# Variants of a minibinder against a Thermodesulfatator methyltransferase

The target was the methylated-DNA--[protein]-cysteine S-methyltransferase from Thermodesulfatator.

Target sequence: MKFFKGHFSCGGLFFTALLDREGRLWHLNFKAFPEASFLRRLKRHFSSVEFTAAPASLLASLEKEIASYLTGRNKVPNFPYVLLGTPFERQVWQAASQVPYGEVRSYGWLARTIGRPRAYRAVGQALARNPVPILVPCHRIVGTRGLTGFSQGLAIKRRLLQLEGALSQ

Starting binder sequence: SKEKEKFEKFKKEMEKKMLKKLDKLQKKYYKSGDVNKAKLEMKKYIEEEFDKAKDDFDKSDLNNFKLDVMIEIFERLEKFEEELEAQ

Backbone model:
């Protein structure tokens, strides 16, 4: 499987993106490199994996969508993506995508929404494995006792919620 | 075969080289906590070292090994970041 790999900076944040040859986003990470657990997921799914530099126009298209969101100009960023995960994980990510900009929901709410009201811990684990943060808004799912989820960086999660007006409301 | 033995020796030497560089970067950025800069420097180092070997081995074998190195090194950098955040 051949992936495009690109890097960009916007809103004072670094990003690494992995895209397929059809231009669909498979991974977005707030780091200068892909997340190791996602690379392992790719290796388990594909017999071989290669990376090449993303076309500048494709990367610029993605950067434009992310930048418009980070500046508050676009509340519904739109970019084609693929969700590599288990059926349960995809259910969790799809439910998280229903949370509107500027709103938050609990892990318990999400578990109930997918018909698995006791799957509280499993929901949290699935959200931590979200391959495309921002586009799938995992930051909008919060703990009942405050912000949690150090896997995304608490500072980044707080920043996204503040941007959306979800923490000060 | 001699080709297989050459590649296995190369892999062992490269793994040692990568871990040594990682140790240096972790020490360099320990107090500042600038893990993103350590990651960027490490990524650049991986690319440079594998580029030097690009004509020495089968392309598919080298790419698969490079991915294994990236996974191992990035996992260690993620653990380093977690350790710094726990302080």
């Amino acid at each position: 499987m051949k992936f495009f790999k690109g890097h960009f900076s916007c809103g004072g944040l670094f990003f690494t993106a992995l895209l397929d040859r059809e231009g669909r986003l498979w991974h977005l990470n707030f780091k200068a490199f892909p997340e190791a657990s996602f690379l392992r997921r790719l290796k388990r799914h594909f017999s071989s994996v290669e990376f090449t530099a993303a076309p500048a126009s494709l990367l610029a298209s993605l950067e434009k969508e992310i930048a418009s969101y980070l500046t508050g100009r676009n509340k519904v960023p739109n970019f084609p993506y693929v969700l590599l995960g288990t059926p349960f994980e995809r259910q969790v990510w799809q439910a998280a995508s229903q949370v509107p900009y500027g709103e938050v929901r609990s892990y318990g709410w999400l578990a109930r929404t997918i018909g698995r009201p006791r799957a509280y811990r499993a929901v949290g684990q699935a959200l931590a494995r979200n391959p495309v943060p921002i586009l799938v808004p995992c930051h909008r799912i919060v703990g009942t006792r405050g912000l949690t989820g150090f896997s995304q960086g608490l500072a980044i999660k707080r920043r996204l919620l503040q941007l959306e007006g979800a923490l000060s409301q | 075969s001699k080709e297989k033995e050459k590649f296995e020796k190369f892999k062992k030497e490269m793994e040692k080289k990568m871990l040594k560089k990682l140790d240096k970067l972790q020490k360099k950025y320990y107090k500042s906590g600038d893990v993103n800069k350590a990651k960027l420097e490490m990524k650049k180092y991986i690319e440079e070292e594998f580029d030097k070997a690009k004509d020495d081995f089968d392309k598919s074998d080298l790419n698969n090994f490079k991915l294994d190195v990236m996974i191992e090194i990035f996992e260690r950098l993620e653990k380093f970041e977690e350790e710094l955040e726990a302080q």

Binding was never measured, and all structures and outcomes described here were computational predictions.

## Variant 1: glutamate 78 to arginine

Changing glutamate 78 to arginine brought a decline in predicted affinity from the starting design. In the binder's third helix, Glu78 had rested against target Ala36 and formed a hydrogen bond with its backbone. The variant could not be placed reliably on the target, so its contacts were unknown. An arginine side chain cannot accept a hydrogen bond as a carboxylate does, which may explain the decline. The starting design remained the current lead.

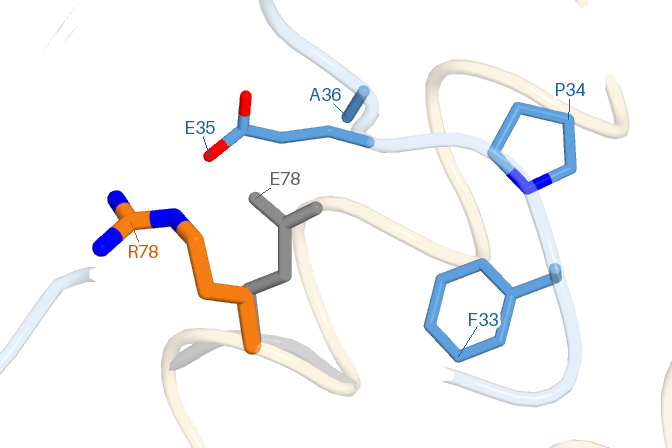
Glutamate 78 to arginine, overlaid on the earlier design's pose, with the old side chain in gray, the new one in orange and target Phe33, Pro34, Glu35 and Ala36 in blue. Only one of the repeated predictions is pictured each time, with dashes for its possible hydrogen bonds; only those that persist from model to model count as bonds in the text.

## Variant 2: glutamate 75 to aspartate

Once glutamate 75 was changed to aspartate, the modelled interaction with the target was undermined. Binder Glu75, on the third helix, had touched target Ala36 and formed a salt bridge with target Arg40. No dependable complex emerged for the variant. Aspartate keeps the charge but is one methylene shorter, so the geometry of the pairing may have suffered. Glu75 was retained.

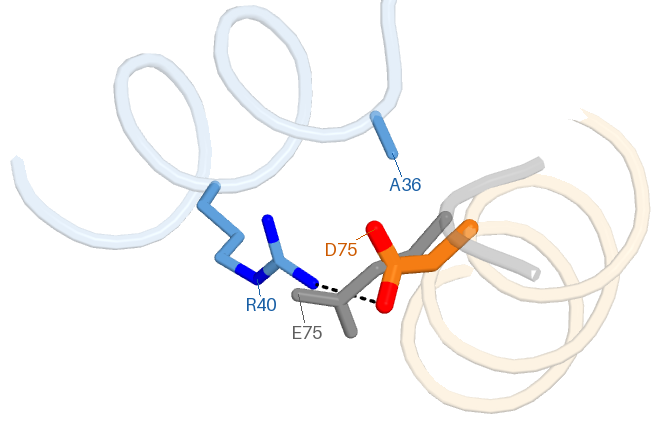
Glutamate 75 to aspartate, shown with target Ala36 and Arg40.

## Variant 3: aspartate 68 to glutamate

Relative to the current lead, aspartate 68 to glutamate was predicted to disfavor complex formation. Asp68, on the binder's third helix, had formed a salt bridge with Lys43 of a target helix. With the longer acid, the binder's position became uncertain. The charge was unchanged, and no contacts were available to explain the decline. The edit was dropped.

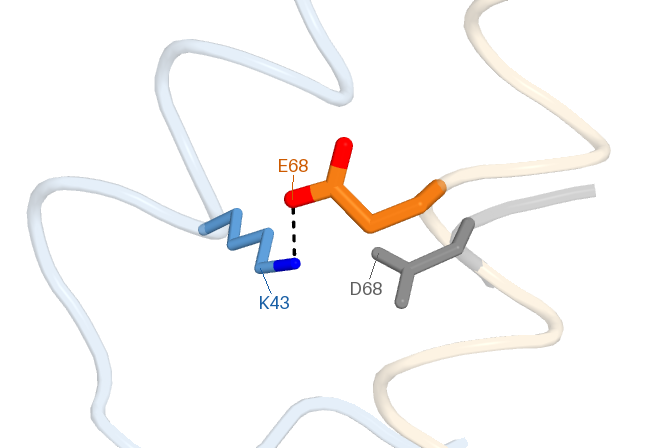
Aspartate 68 to glutamate, shown with target Lys43.

## Variant 4: leucine 67 to tryptophan

Leucine 67 was changed to tryptophan, and the predicted outcome for binding was a decline. From the third helix, binder Leu67 had nestled against target Leu39, Lys43 and Val49, where a helix lies beside a strand. The variant gave no trustworthy bound arrangement. The bulky indole ring plausibly did not fit a space that suited leucine, and Leu67 stayed.

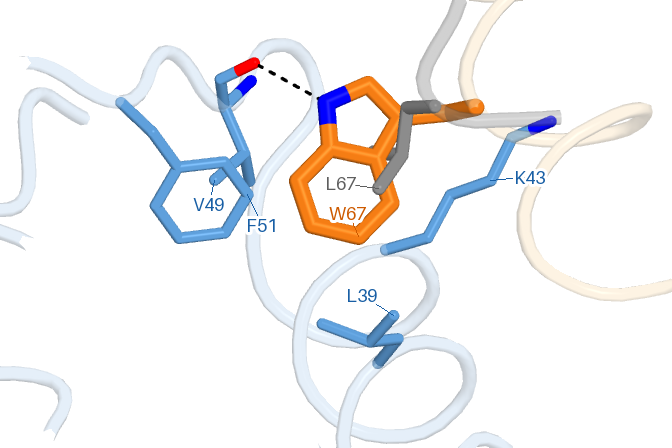
Leucine 67 to tryptophan, among target Leu39, Lys43, Val49 and Phe51.

## Variant 5: lysine 43 to aspartate

When lysine 43 to aspartate was introduced into the current lead, predicted binding improved greatly. The binder's Lys43, on its second helix, had formed a hydrogen bond with target His7 and leaned on target Phe33, but it also held a positive charge close to target Lys5. Asp43 gave up the Phe33 contact, kept a hydrogen bond to His7 and formed a salt bridge with Lys5. Nearby, binder Lys39 gained contact with target Ala32, and binder Leu40 with target His7.

Turning a repulsion into an attraction at this target strand was the likeliest source of the gain. The variant became the current lead, and Asp43 was carried forward.

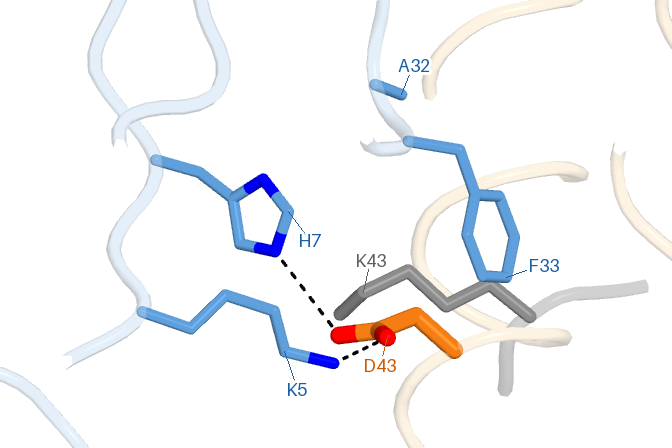
Binder lysine 43 to aspartate, shown with target Lys5, His7, Ala32 and Phe33.

## Variant 6: leucine 67 to isoleucine and glutamate 81 to leucine

Versus the current lead, the variant combining leucine 67 to isoleucine with glutamate 81 to leucine was predicted to bind far worse. Both positions lay on the third helix. Binder Ile67 still met target Lys43, Val49 and Phe51 but no longer reached target Leu39. Binder Leu81 made no lasting contact, whereas Glu81 had formed a salt bridge with target Lys31.

Binder Lys39 also ceased to lie near the like charge of target Lys31, but any relief was evidently insufficient. Poorer packing by the β-branched isoleucine, the missing salt bridge or both could have been responsible. Neither edit was kept.

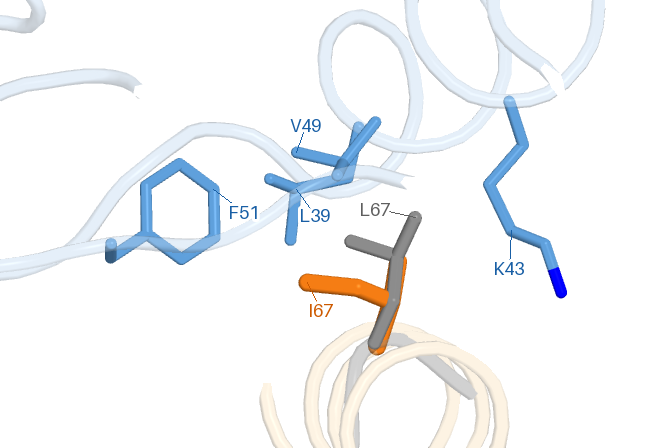
Leucine 67 to isoleucine, among target Leu39, Lys43, Val49 and Phe51.

## Variant 7: glutamate 75 to aspartate

Glutamate 75 to aspartate, now made alongside binder Asp43, gave a decline in predicted affinity from the current lead. This time the complex could be modelled, and Asp75 kept the contact with target Ala36 and the salt bridge with target Arg40. The contacts therefore did not explain the result, although the shorter acid had now fared worse in two backgrounds. Glu75 was again retained.

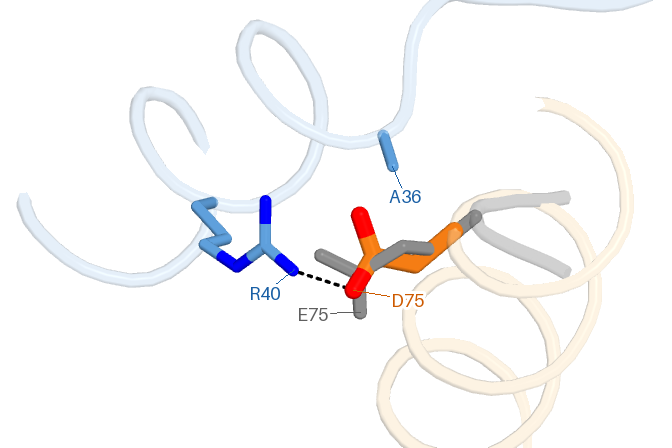
Glutamate 75 to aspartate, beside target Ala36 and Arg40.

## Variant 8: asparagine 36 to phenylalanine

Once asparagine 36 was changed to phenylalanine, the predicted interaction was preserved at about the level of the current lead. Asn36, on the binder's second helix, had touched target Phe14, and the ring extended this packing to target Ala32. However, binder Leu40 and Asp43 lost their contacts with target His7, and binder Glu81 lost its salt bridge to target Lys31. The gain and the losses may have cancelled, and the edit was not adopted.

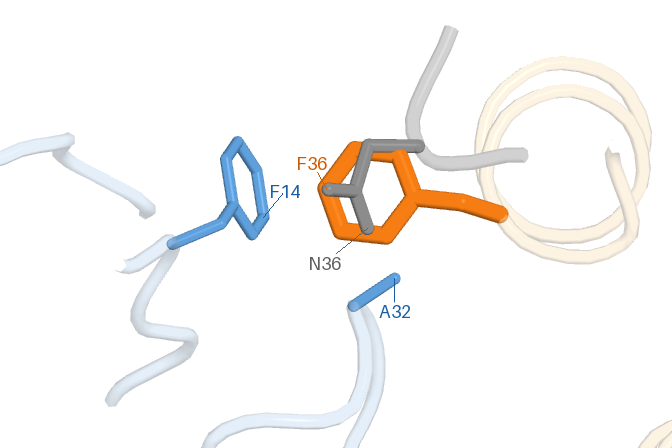
Asparagine 36 to phenylalanine, shown with target Phe14 and Ala32.

## Variant 9: asparagine 36 to leucine

Relative to the current lead, asparagine 36 to leucine seemed to leave modelled complex formation unaffected. Like phenylalanine, binder Leu36 lay against target Phe14 and Ala32, while binder Leu40 and Asp43 again disengaged from target His7. Together, the two variants suggested that a hydrophobic residue here added local packing at the expense of neighboring contacts. Asn36 stayed.

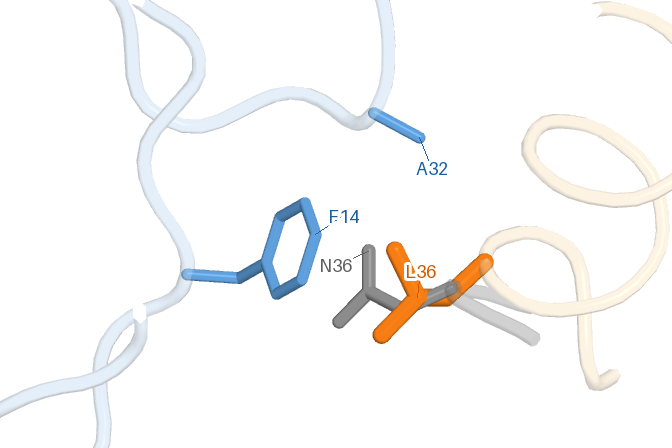
Asparagine 36 to leucine, shown with target Phe14 and Ala32.

## Variant 10: isoleucine 71 to glutamate

Isoleucine 71 was changed to glutamate, and the outcome was a large decline in predicted binding. Binder Ile71, on the third helix, had packed against target Leu39 and Arg40. Glu71 still touched Arg40 and formed salt bridges with target Arg40 and Lys43, but both this position and binder Met70 lost contact with target Leu39. The new ion pairs apparently could not repay the lost hydrophobic packing and the cost of drawing a charge out of water. The edit was rejected.

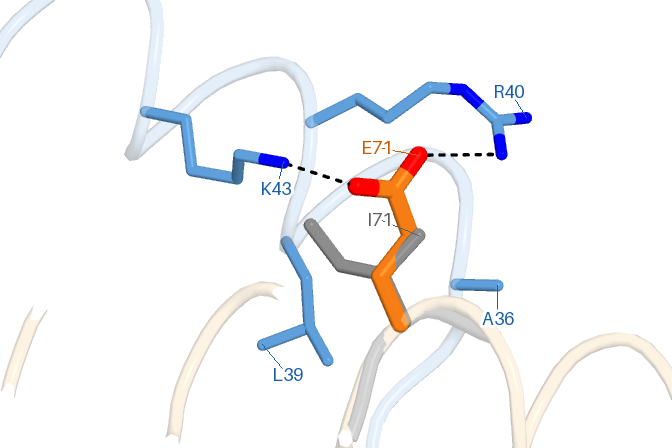
Isoleucine 71 to glutamate, shown with target Ala36, Leu39, Arg40 and Lys43.

## Variant 11: phenylalanine 74 to tyrosine

When phenylalanine 74 to tyrosine was introduced into the current lead, predicted binding was essentially unchanged. Phe74, on the binder's third helix, had lain against Phe33 and Pro34 of a target loop. Tyr74 did the same and also reached target Leu39, while binder Leu40 lost contact with target His7. The added hydroxyl appeared to be tolerated without net benefit, and the edit was not carried forward.

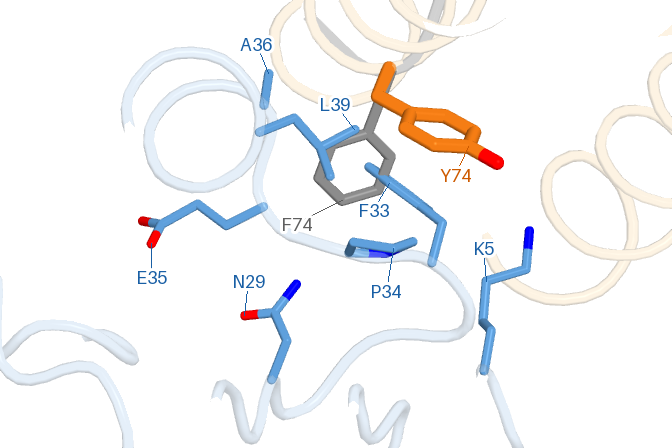
Phenylalanine 74 to tyrosine, with target residues including Phe33, Pro34, Ala36 and Leu39.

## Variant 12: lysine 39 to arginine and glutamate 47 to aspartate

Versus the current lead, the variant carrying lysine 39 to arginine and glutamate 47 to aspartate was predicted to bind better. Both edits lay on the second helix and conserved charge. Binder Arg39, like the lysine, rested on target Ala32 and Phe33 near the positive charge of target Lys31. Binder Asp47, like the glutamate, formed a salt bridge with target Lys5.

The unchanged contacts offered no explanation, and neither edit could be credited alone. Both were carried forward in what became the current lead.

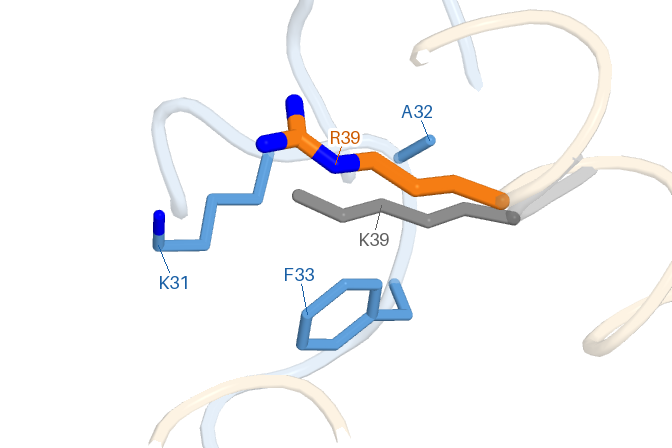
Lysine 39 to arginine, shown with target Lys31, Ala32 and Phe33.

## Variant 13: methionine 70 to aspartate and phenylalanine 74 to lysine

Methionine 70 to aspartate together with phenylalanine 74 to lysine brought a steep decline in predicted affinity from the current lead. Binder Met70, on the third helix, had covered target Leu39 and Phe51, which the short Asp70 only grazed. Binder Lys74 kept the ring's contacts with target Phe33, Pro34 and Leu39.

Elsewhere, binder Asp43 lost its hydrogen bond to target His7, binder Asp47 its salt bridge to target Lys5, and binder Glu78 its contact with target Phe33. Binder Asn36 gained packing and a backbone hydrogen bond with target Ala32. Placing charges against a hydrophobic surface was probably costly, though the share of each edit was unresolved. Both were discarded.

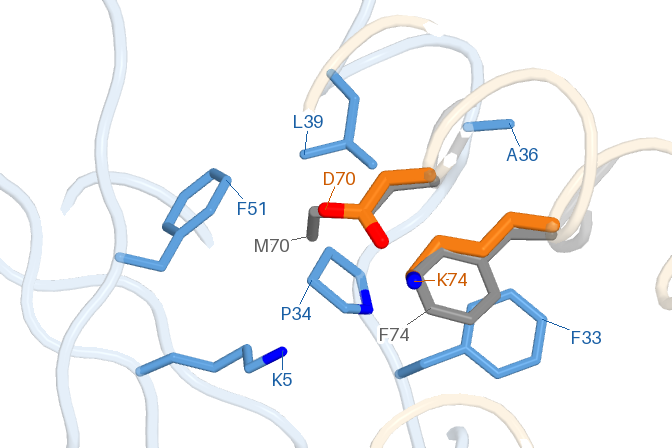
Methionine 70 to aspartate and phenylalanine 74 to lysine, with target residues including Phe33, Pro34, Leu39 and Phe51.

## Variant 14: arginine 39 to isoleucine

Once arginine 39 was changed to isoleucine, the computed interaction stayed about as strong as in the current lead. Binder Ile39 maintained the packing against target Ala32 and Phe33 and removed the positive charge near target Lys31. That repulsion may have been weak, or offset by something else arginine supplied. Arg39 was retained.

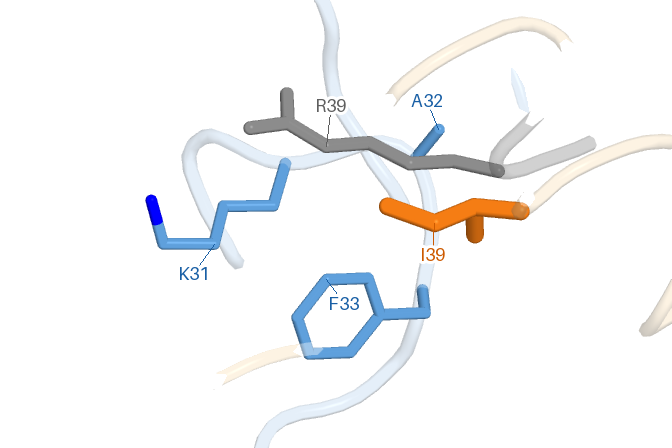
Arginine 39 to isoleucine, shown with target Lys31, Ala32 and Phe33.

## Variant 15: phenylalanine 74 to tyrosine

Relative to the current lead, which now carried Arg39 and Asp47, phenylalanine 74 to tyrosine was predicted to leave complex formation about the same. Either ring lay against target Phe33, Pro34 and Leu39, and binder Glu75 gained some packing against target Arg40. As before, the hydroxyl found no hydrogen-bond partner on the target, which may be why it added nothing. The current lead stood.

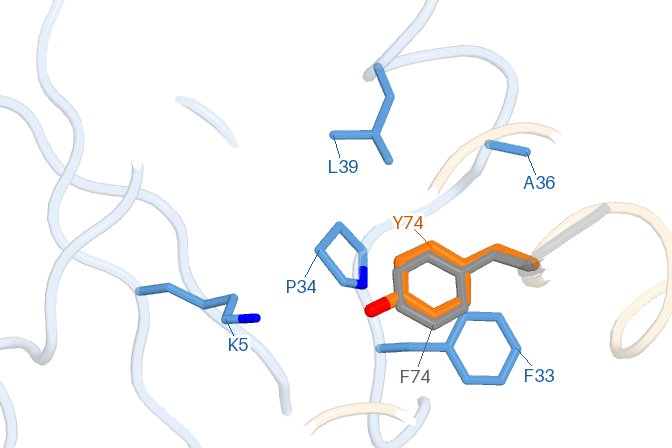
Phenylalanine 74 to tyrosine, shown with target Lys5, Phe33, Pro34, Ala36 and Leu39.

## Variant 16: phenylalanine 74 to alanine

Phenylalanine 74 was changed to alanine, and the predicted outcome for binding was an improvement. Binder Ala74 gave up target Pro34 and Leu39, kept target Phe33 and picked up target Ala36. On the second helix, binder Asn36 gained packing and a backbone hydrogen bond with target Ala32, and binder Asp43 came against target Phe33. Binder Glu78 lost its own contact with that ring.

Removing bulk may have let the target loop settle more comfortably against the second helix. The new Asn36 contacts did not guarantee a gain, since they had also appeared in variant 13. The Ala74 variant became the current lead.

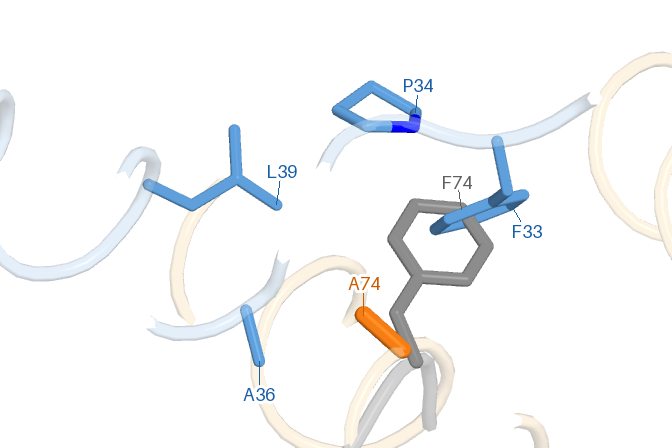
Phenylalanine 74 to alanine, shown with target Phe33, Pro34, Ala36 and Leu39.

## Variant 17: aspartate 68 to leucine

When aspartate 68 to leucine was introduced into the current lead, predicted binding was left essentially unchanged. The salt bridge from binder Asp68 to target Lys43 gave way to packing between Leu68 and the same lysine. Lysine has a long aliphatic stem, and nonpolar contact may have stood in for the ion pair. The edit was not adopted.

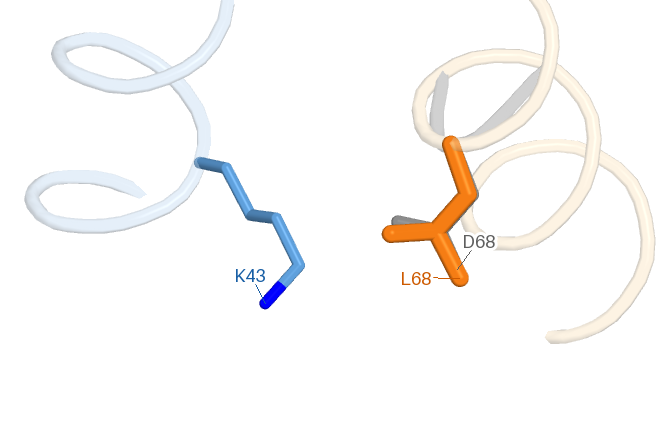
Aspartate 68 to leucine, shown with target Lys43.

## Final design and predicted preferences

The best design overall was variant 16, which combined lysine 39 to arginine, lysine 43 to aspartate, glutamate 47 to aspartate and phenylalanine 74 to alanine. It was predicted to bind far better than the starting design, and its interface was modelled with confidence.

Final binder sequence: SKEKEKFEKFKKEMEKKMLKKLDKLQKKYYKSGDVNKARLEMDKYIDEEFDKAKDDFDKSDLNNFKLDVMIEIAERLEKFEEELEAQ

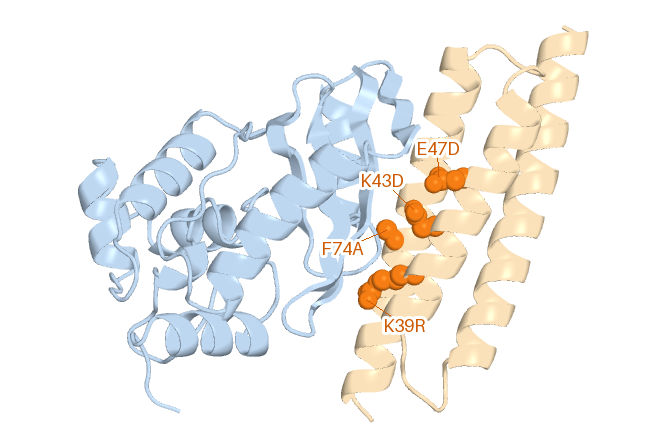
The final complex, with the target in pale blue, the binder in pale orange and the side chains that differ from the starting design as orange spheres.

The predictions favored a binder whose third helix laid hydrophobic side chains over target Leu39, Val49 and Phe51. Binder Leu67, Met70 and Ile71 carried this patch, and every variant that altered one of them fared worse, although isoleucine 67 and aspartate 70 were each tested only with a second edit. Around the patch, glutamate was preferred to aspartate at binder position 75, facing target Arg40, and to arginine at position 78, facing the backbone of target Ala36. Binder Glu81 paired with target Lys31, but its contribution was never isolated. Binder position 68 accepted aspartate or leucine, whereas glutamate was disfavored in the starting design.

On the second helix, the predictions most strongly favored aspartate over lysine at binder position 43, opposite target Lys5 and His7. Binder Arg39 and Asp47 were favored as a pair, while positions 36 and 39 tolerated hydrophobic residues without benefit. Facing the target's Phe33 loop from the third helix, binder position 74 did better with a small alanine than with an aromatic ring.

The features to avoid, by these predictions, were a positive charge beside target Lys5, excess bulk at binder positions 67 and 74, and charged side chains over the hydrophobic surface around target Leu39, even where they formed new salt bridges.